Q: The target is EthD, an ethyl tert-butyl ether degradation protein from Actinomycetes: MIATDTTGSTDRTDRTDRTDPSDPAAAPARFIVLWERPTDPEAFERHYRDVHIPLAGKIPGLRSYAICDNPLPVRGEPYFRVAELRWDTMDDLRVGIASPEGDATAKDVEELQRYAECRSFVLGPFEELLEGLRG

The starting binder is a nanobody: QVQLQESGGGLVQAGGSLRLSCAASGSLSDAFGVGWYRQAPGKEREFVAAIFGGGSTYYADSVKGRFTISRDNAKNTVYLQMNSLKPEDTAVYYCAVLELYPRITWYWGQGTQVTVSS

Co-folded model of the target and the binder:
């Protein structure tokens, strides 16, 4: 059995053009969470920062873990917080979610859901459209 | 829902080997992840190994180097090759699929008993 080539984990996929001819399976994968306004923002924030963030930070393979507070609404339902977790590939994301650390993080979402509803989804590669429009 | 059926369990001496199989009623290649959990008497079900759509694998520390997960998409079957078995590996082994929607959840089969005697 040929060993899989695991090139070093670098930020190059974040710094390179989305049209990079790299294997599509190597394109970054993202887990996005949209938090609605919590019923008790102080309690939500204490748990989020004291428990949830440290827990999620242990998920294997993470390249980035970031939040944006109080995104400005333009259309549709307003949100309190957007979280983005990013891996180098979809399979790296799958490993992270399937790990004991990923399972623990997902279960802790249920604790946070006592305060706020959330929506979440996984993103694979983006199709770059601007280049085709110029052509 | 995918229906999962494990097989290949049994009684084996310490140091021996077993190969577990998991047959699915639906396509395993469409699952977000496929893997194995185990549960020893009086203990919580614990993660053992998983294999994903891109071919990546992930193992619990306690089984790394001894167990190998693989998939045969043509047979819609996942395997767990268990080598260098120890009495601590004694458990019911469950095949599982990972689903994302409507929430991140593992679904388990009925299980197959593995007993490792000293």
């Amino acid at each position: 059995m040929i060993a899989t080539d695991t090139t070093g984990s670098t930020d190059r996929t974040d710094r390179t053009d989305r049209t990079d001819p790299s294997d599509p399976a190597a394109a970054p994968a993202r887990f996005i969470v949209l938090w609605e306004r919590p019923t008790d923002p102080e309690a939500f924030e204490r748990h989020y920062r004291d428990v949830h963030i440290p827990l999620a930070g242990k998920i294997p393979g993470l390249r980035s873990y970031a939040i944006c507070d109080n995104p400005l609404p333009v259309r549709g339902e307003p949100y309190f917080r957007v979280a983005e977790l990013r891996w180098d590939t979809m399979d790296d994301l799958r490993v992270g979610i399937a790990s004991p650390e990923g399972d623990a993080t997902a279960k802790d979402v249920e604790e946070l859901q006592r305060y706020a509803e959330c929506r979440s989804f996984v993103l694979g590669p983006f199709e770059e459209l601007l280049e085709g429009l110029r052509g | 829902q995918v229906q999962l059926q494990e097989s290949g369990g049994g009684l084996v001496q310490a140091g021996g080997s077993l190969r577990l199989s998991c047959a699915a009623s639906g396509s395993l290649s469409d699952a977000f992840g496929v893997g194995w959990y185990r549960q020893a008497p009086g203990k919580e079900r614990e993660f053992v190994a998983a294999i994903f759509g891109g071919g990546s694998t992930y193992y619990a520390d306690s089984v790394k180097g001894r167990f190998t997960i693989s998939r045969d998409n043509a047979k819609n079957t996942v395997y767990l090759q268990m080598n260098s078995l120890k009495p601590e590996d004694t458990a019911v082994y469950y095949c599982a699929v990972l689903e994302l929607y409507p929430r991140i959840t593992w679904y388990w089969g009925q299980g197959t008993q593995v007993t490792v005697s000293s």

Where do they meet?

A: Mainly along the target's helical stretch around Asp91, Arg94, Val95, Ile97 and Ala98, with its strand residue Phe31 nearby. All three binder CDR loops take part. Numbering is sequential along each chain. Every structure and binding effect described here is predicted by computation, not measured.

Q: Can the E99R mutant out-bind the starting design, our first baseline?

A: No, it is predicted to tie. The pose shifts, but neither glutamate nor arginine at this CDR3 position holds a steady target contact, which may be why reversing the charge matters little. The baseline stays.

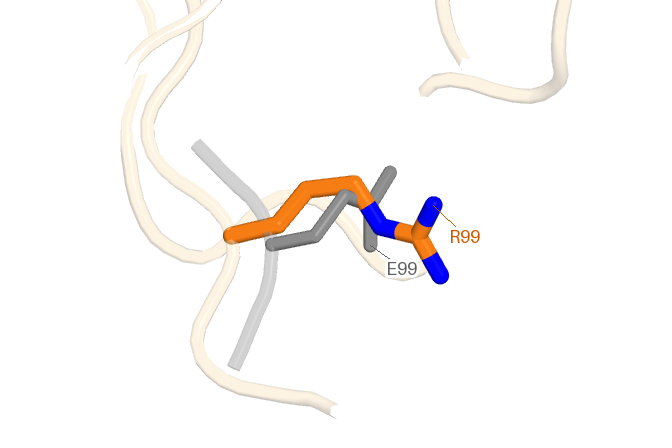
E99R, with no target residue near enough to draw; close-ups show old side chains in gray, new ones in orange and target residues in blue. Throughout, dashed lines are the polar contacts of just the one model drawn; some don't hold up in repeat predictions, and the text doesn't count them.

Q: How does F32K compare with the baseline?

A: Its predicted affinity falls far short. In CDR1, Phe32 rests against the target's Met90, Leu93, Arg94 and Ile97, and its backbone hydrogen-bonds to Arg94. The lysine mutant has no reliable pose; a charge probably suits this largely greasy patch poorly.

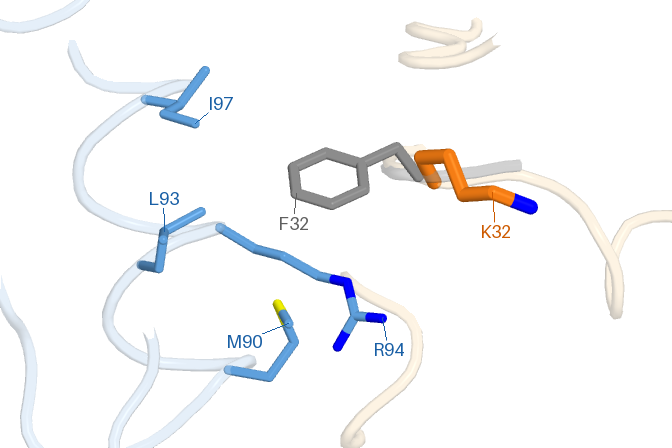
F32K overlaid on the earlier pose, beside target Met90, Leu93, Arg94 and Ile97.

Q: Which way does F32E move binding?

A: Sharply downward, in the prediction. Glutamate might pair with the target's Arg94, yet no dependable pose emerges. With both charges faring badly, losing the ring's nonpolar contacts looks like the common cause.

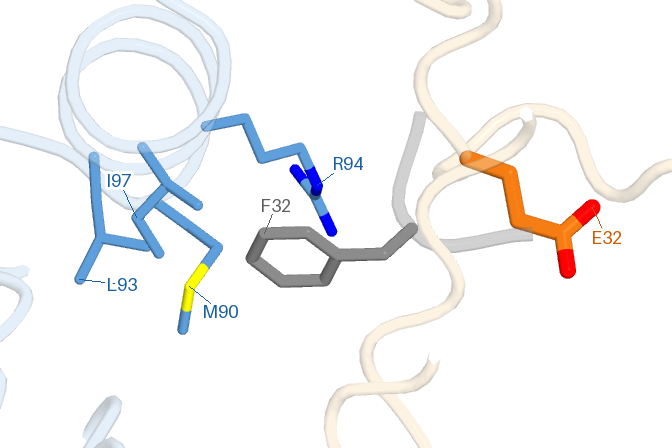
F32E beside target Met90, Leu93, Arg94 and Ile97.

Q: Can G54S beat the baseline?

A: Yes, it is predicted to, and it becomes the new baseline. In CDR2, Gly54 reaches the target's Asp91 through a backbone hydrogen bond. Serine bonds to Asp91 with its side chain, a hydroxyl well suited to a carboxylate. The pose also shifts, so that bond may not be the whole explanation.

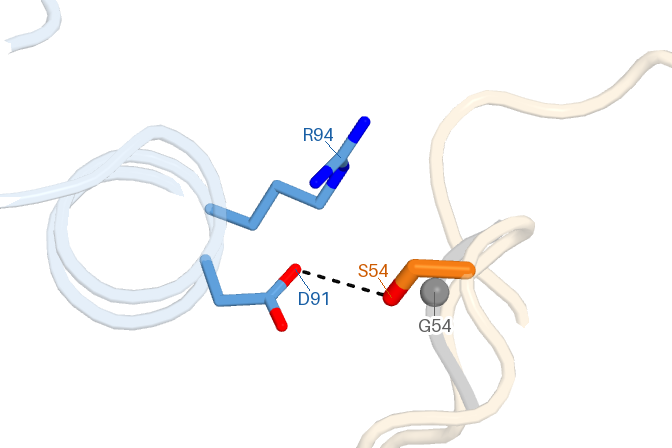
G54S with target Asp91 and Arg94.

Q: How does S54G/G55R/L100F compare?

A: It is computed to bind far more weakly. Position 54 loses its bond to the target's Asp91, and Arg55 finds no steady partner. In CDR3, Leu100 only grazes the target's Ile97 and Val122, whereas phenylalanine presses on both and on Leu93. But the pose moves, and binder Phe32, Tyr58 and Ile104 lose target Ile97, Ser99 and Ala106, respectively. No single swap can be blamed.

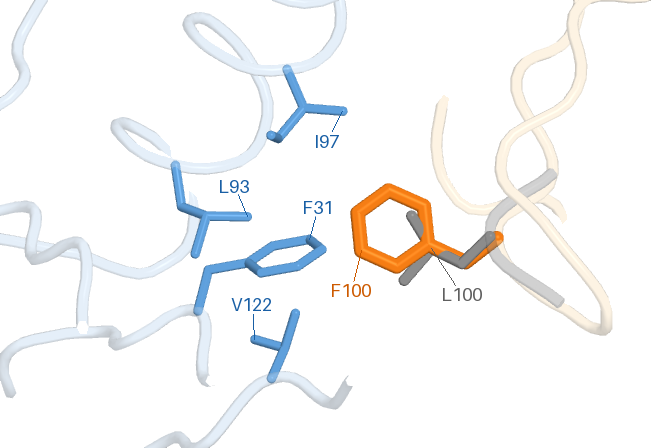
L100F with target Phe31, Leu93, Ile97 and Val122.

Q: What direction does F32Q/Y59F take?

A: Predicted binding drops steeply, and the pose becomes uncertain. Binder Tyr59 has no steady contact to lose, while Phe32 lies against the target's Arg94 and Ile97. Given the earlier swaps there, polar glutamine is the likelier culprit.

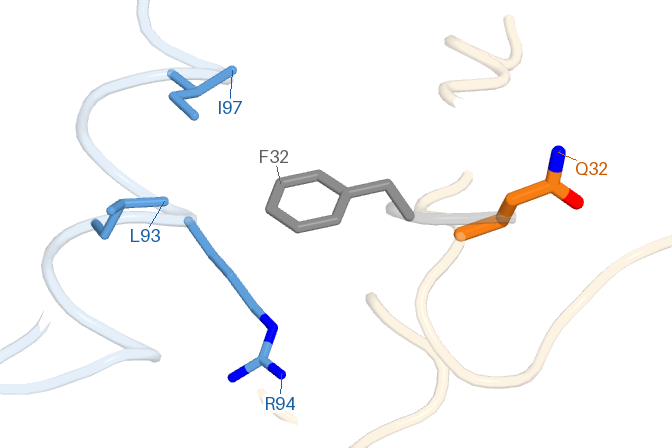
F32Q overlaid on the earlier pose, beside target Leu93, Arg94 and Ile97.

Q: Can L28I/A31V/W106F out-bind the baseline?

A: Yes, in the model, and all three swaps carry forward. The two CDR1 positions have no steady target contact before or after. In CDR3, Phe106 keeps tryptophan's contact with the target's Ala98 and adds Asp103. The pose shifts: framework Tyr37 gains a hydrogen bond to the Ala98 backbone, while binder Ser54 loses target Asp91 and binder Tyr58 loses target Ser99. The smaller ring may allow better seating, but the credit belongs to the set.

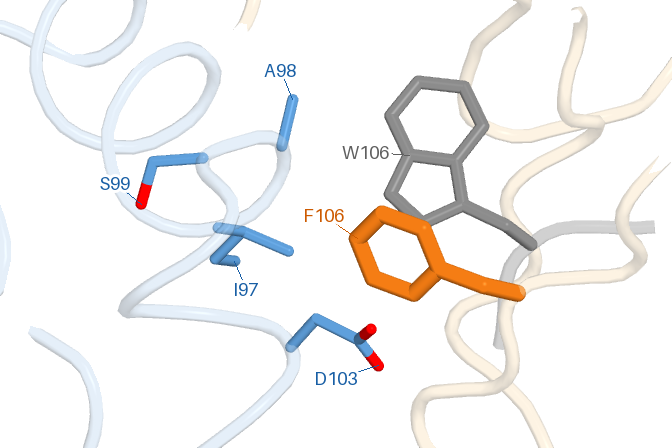
W106F with target Ile97, Ala98, Ser99 and Asp103.

Q: How does F52Y/I104D measure up?

A: Far below the baseline in predicted affinity, with no trustworthy pose. Phe52 in CDR2 covers the target's Arg94, Val95 and Ala98; Ile104 in CDR3 meets its Phe31, Ile97 and Ala106. Both swaps bring polar groups to largely nonpolar contacts, and either could be costly.

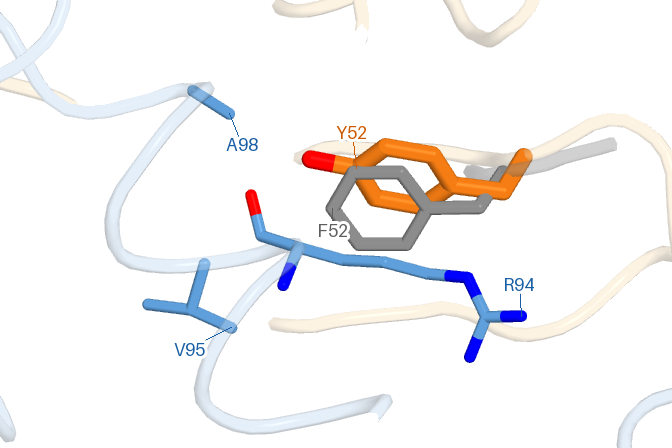
F52Y overlaid on the earlier pose, beside target Arg94, Val95 and Ala98.

Q: Which way does S54I/Y58V/R103Y go?

A: Strongly downward, by prediction. Binder Ser54 brushes the target's Arg94, and binder Arg103 its Glu110 and Gln113; neither replacement holds a steady contact. Val58 keeps tyrosine's contact with target Val95 and adds Asp91. However, binder Phe32 loses target Ile97 and Phe52 loses Val95, so the swaps may together loosen the central packing.

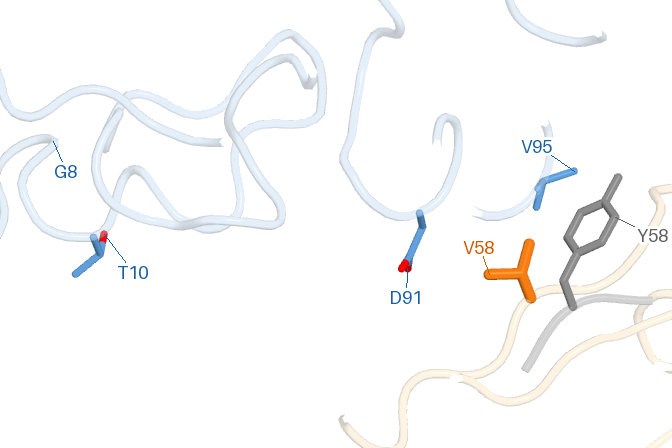
Y58V with target Gly8, Thr10, Asp91 and Val95.

Q: Can S54G/L100F/T105Q outdo the baseline?

A: No, it is predicted to fall far short and cannot be placed reliably. In the baseline, Ser54 skims the target's Arg94, Thr105 has no steady partner, and Leu100 sits against the target's Ile97. Extra bulk at 100 is a suspect, though not an isolated one.

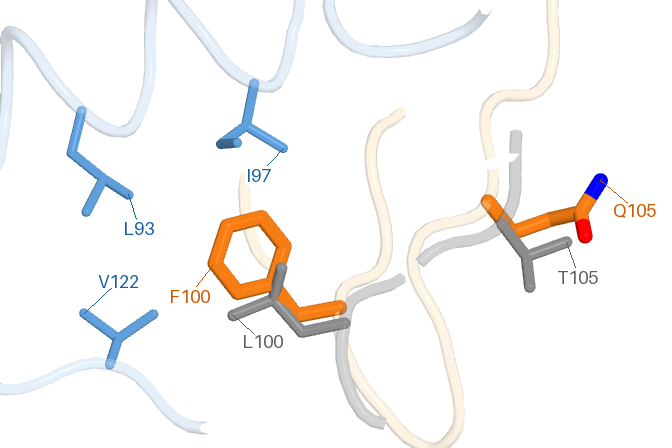
L100F and T105Q with target Leu93, Ile97 and Val122.

Q: How does F32D/F52H compare?

A: Modelled binding is far weaker, with no settled pose. The two phenylalanines together cover the target's Arg94, Val95, Ile97 and Ala98. Aspartate and histidine are smaller and more polar, and presumably cannot replace that surface.

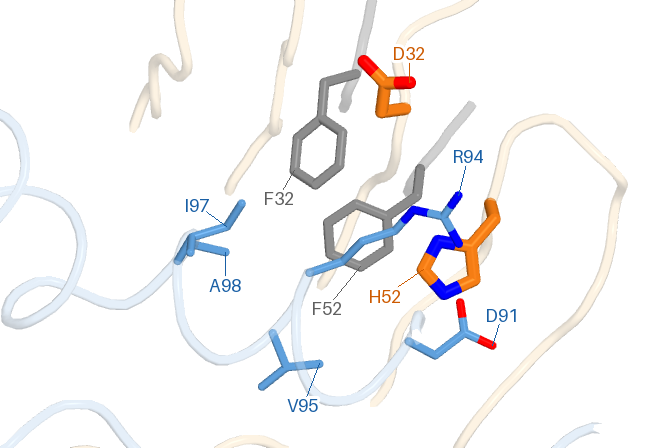
F52H and F32D with target Asp91, Arg94, Val95, Ile97 and Ala98.

Q: What is the direction for S56P/R103Y?

A: Steeply down in predicted binding, again without a dependable pose. In CDR2, Ser56 hydrogen-bonds to the target's Asp91; proline cannot donate such a bond and may distort the loop. Binder Arg103 only brushes the target's Glu110 and Gln113, but its swap could contribute too.

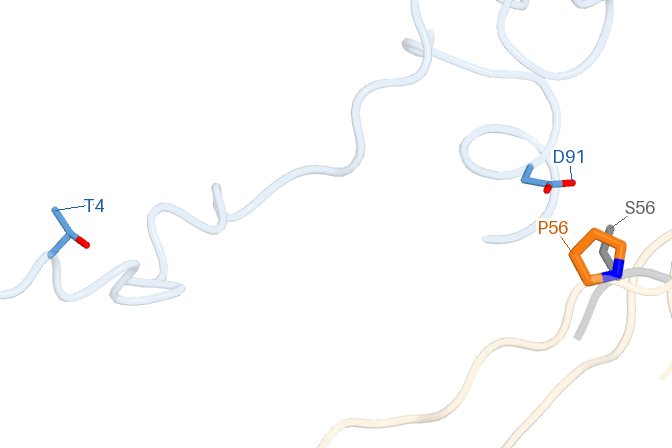
S56P with target Thr4 and Asp91.

Q: Can S54G/L98I out-bind the baseline?

A: Yes, it is predicted to, and this mutant becomes the baseline. Restoring Gly54 gives up a faint touch on the target's Arg94. In CDR3, Ile98 rests on the target's Ala98, just as leucine does. The pose shifts, and binder Ser56 loses its bond to target Asp91. These contacts do not explain the gain.

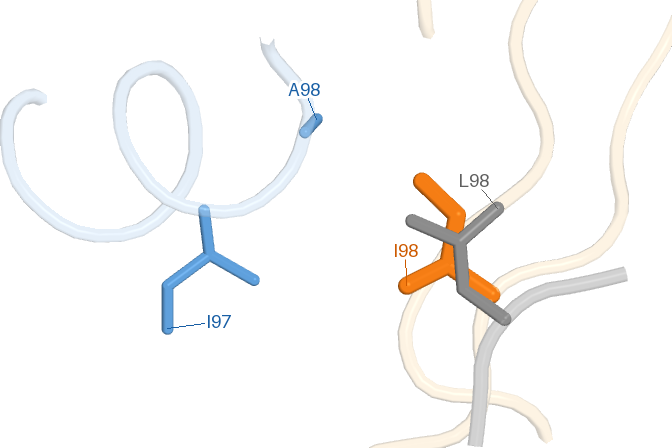
L98I with target Ile97 and Ala98.

Q: How does Y59W/R103W compare?

A: It closely matches the baseline in predicted affinity and is not kept. Binder position 59 still has no steady contact. Arg103 only grazes the target's Glu110, whereas tryptophan lies against its Phe31, Ala106 and Val109 and hydrogen-bonds to the Ala106 backbone. A larger footprint need not mean tighter binding.

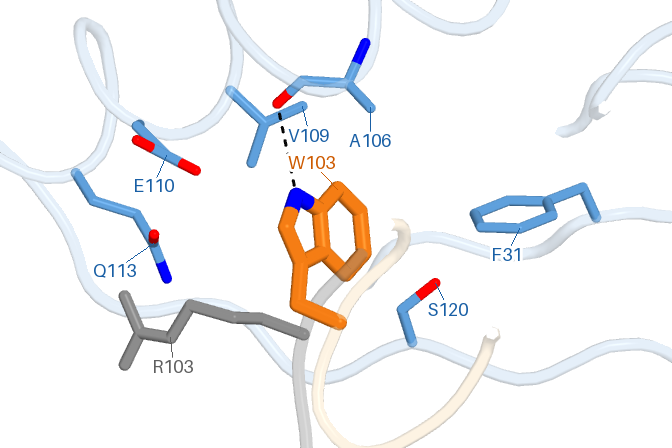
R103W with target Phe31, Ala106, Val109, Glu110, Gln113 and Ser120.

Q: Which way does I98L/L100F move binding?

A: Far downward, as computed. In a shifted pose, binder Leu98 adds the target's Ile97 to its Ala98 contact, and Phe100 reaches the target's Phe31 and Val122 as well as Ile97. The added contacts do not account for the loss. Since earlier baselines carry Leu98, suspicion falls more on the ring at 100.

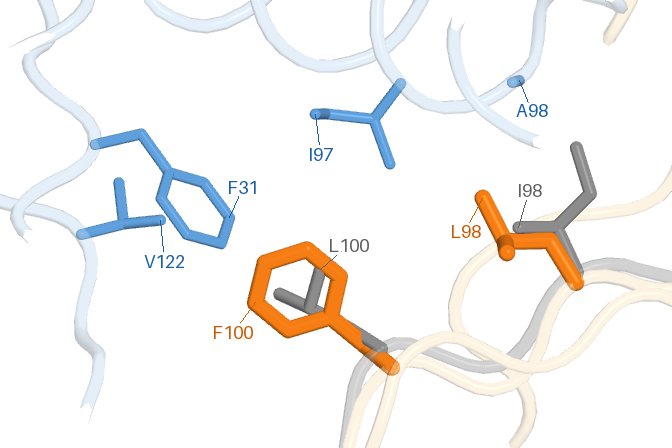
L100F and I98L with target Phe31, Ile97, Ala98 and Val122.

Q: Can F52Y alone beat the baseline?

A: No, its predicted binding is far weaker. Tyrosine keeps the contacts with the target's Arg94 and Ala98 and gains a hydrogen bond to the Arg94 backbone, but loses Val95. Here one hydroxyl is the only difference, suggesting that snug nonpolar packing is worth more than the new bond.

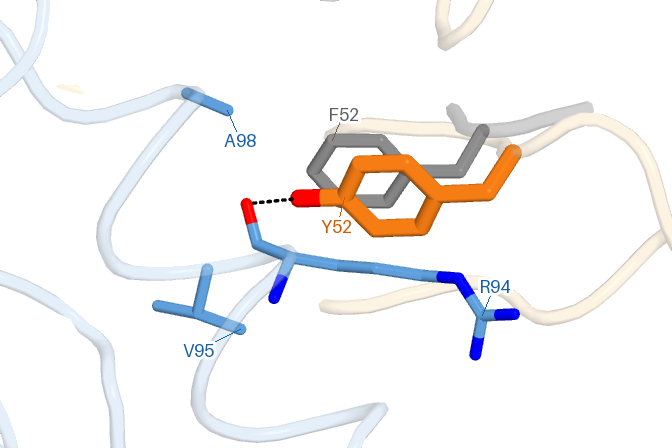
F52Y with target Arg94, Val95 and Ala98.

Q: How does L100F/F106Y compare?

A: It falls far below the baseline in the prediction, and its pose is unresolved. Binder Leu100 normally meets the target's Ile97, and Phe106 its Ala98 and Asp103. Both swaps add bulk and could crowd the interface; their effects cannot be separated.

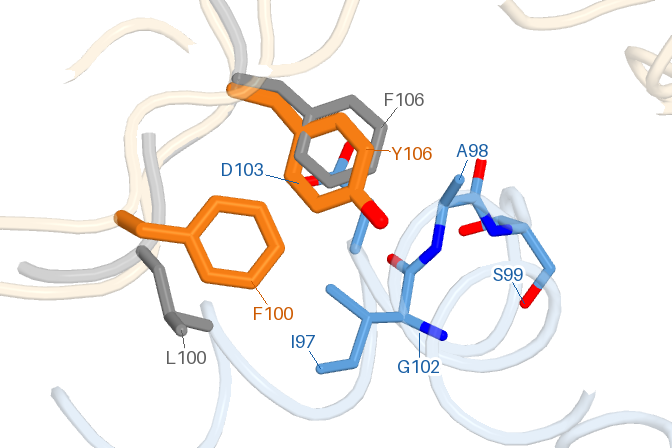
F106Y and L100F overlaid on the earlier pose, beside target Ile97, Ala98, Ser99, Gly102 and Asp103.

Q: And the direction for F32W/Y58M/L100Y?

A: Sharply downward in predicted binding, with a shifted pose. Trp32 keeps the target's Arg94 and Ile97 and adds Leu93 and Val122. However, Met58 retains only target Val95, losing tyrosine's contacts with Ala3 and Asp91, including the Asp91 hydrogen bond. Tyr100 loses leucine's hold on Ile97. Those losses plausibly outweigh anything the larger ring offers.

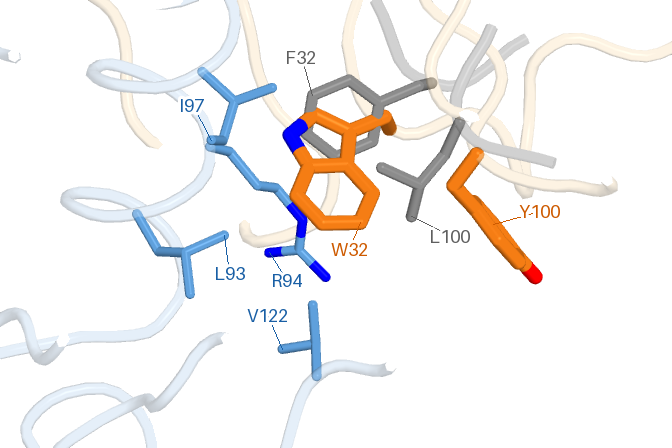
F32W and L100Y with target Leu93, Arg94, Ile97 and Val122.

Q: Which design comes out best overall?

A: The one carrying L28I/A31V/L98I/W106F, with position 54 back to glycine. It is predicted to bind far better than the start, through a confidently modelled interface.

Its sequence is: QVQLQESGGGLVQAGGSLRLSCAASGSISDVFGVGWYRQAPGKEREFVAAIFGGGSTYYADSVKGRFTISRDNAKNTVYLQMNSLKPEDTAVYYCAVIELYPRITFYWGQGTQVTVSS

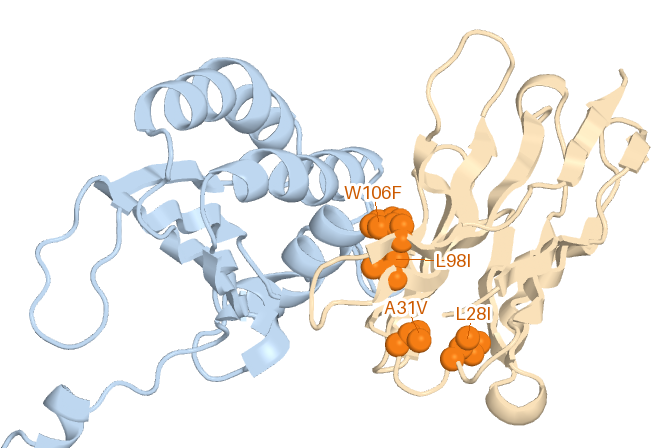
The final complex, with the target pale blue, the binder pale orange and side chains that differ from the start as orange spheres.

Q: What does this target want from a binder?

A: The predictions favor closely fitted nonpolar side chains along its helix: binder Phe32 against target Arg94 and Ile97, and Phe52 against Arg94, Val95 and Ala98. In CDR3, they favor Ile98 on target Ala98, Leu100 on Ile97, Ile104 against Phe31, Ile97 and Ala106, and Phe106 against Ala98 and Asp103, although these choices are never tested singly. Two binder tyrosines supply hydrogen bonds, Tyr37 to the target's Ala98 backbone and Tyr58 to its Asp91.

The predictions argue against charged or polar residues at binder position 32 and an added hydroxyl at 52. Aromatic rings at 100 also look unfavorable, though they always come with other swaps. Extra contacts alone are a poor guide, especially when they come at the expense of packing on the target's Val95 and Ile97.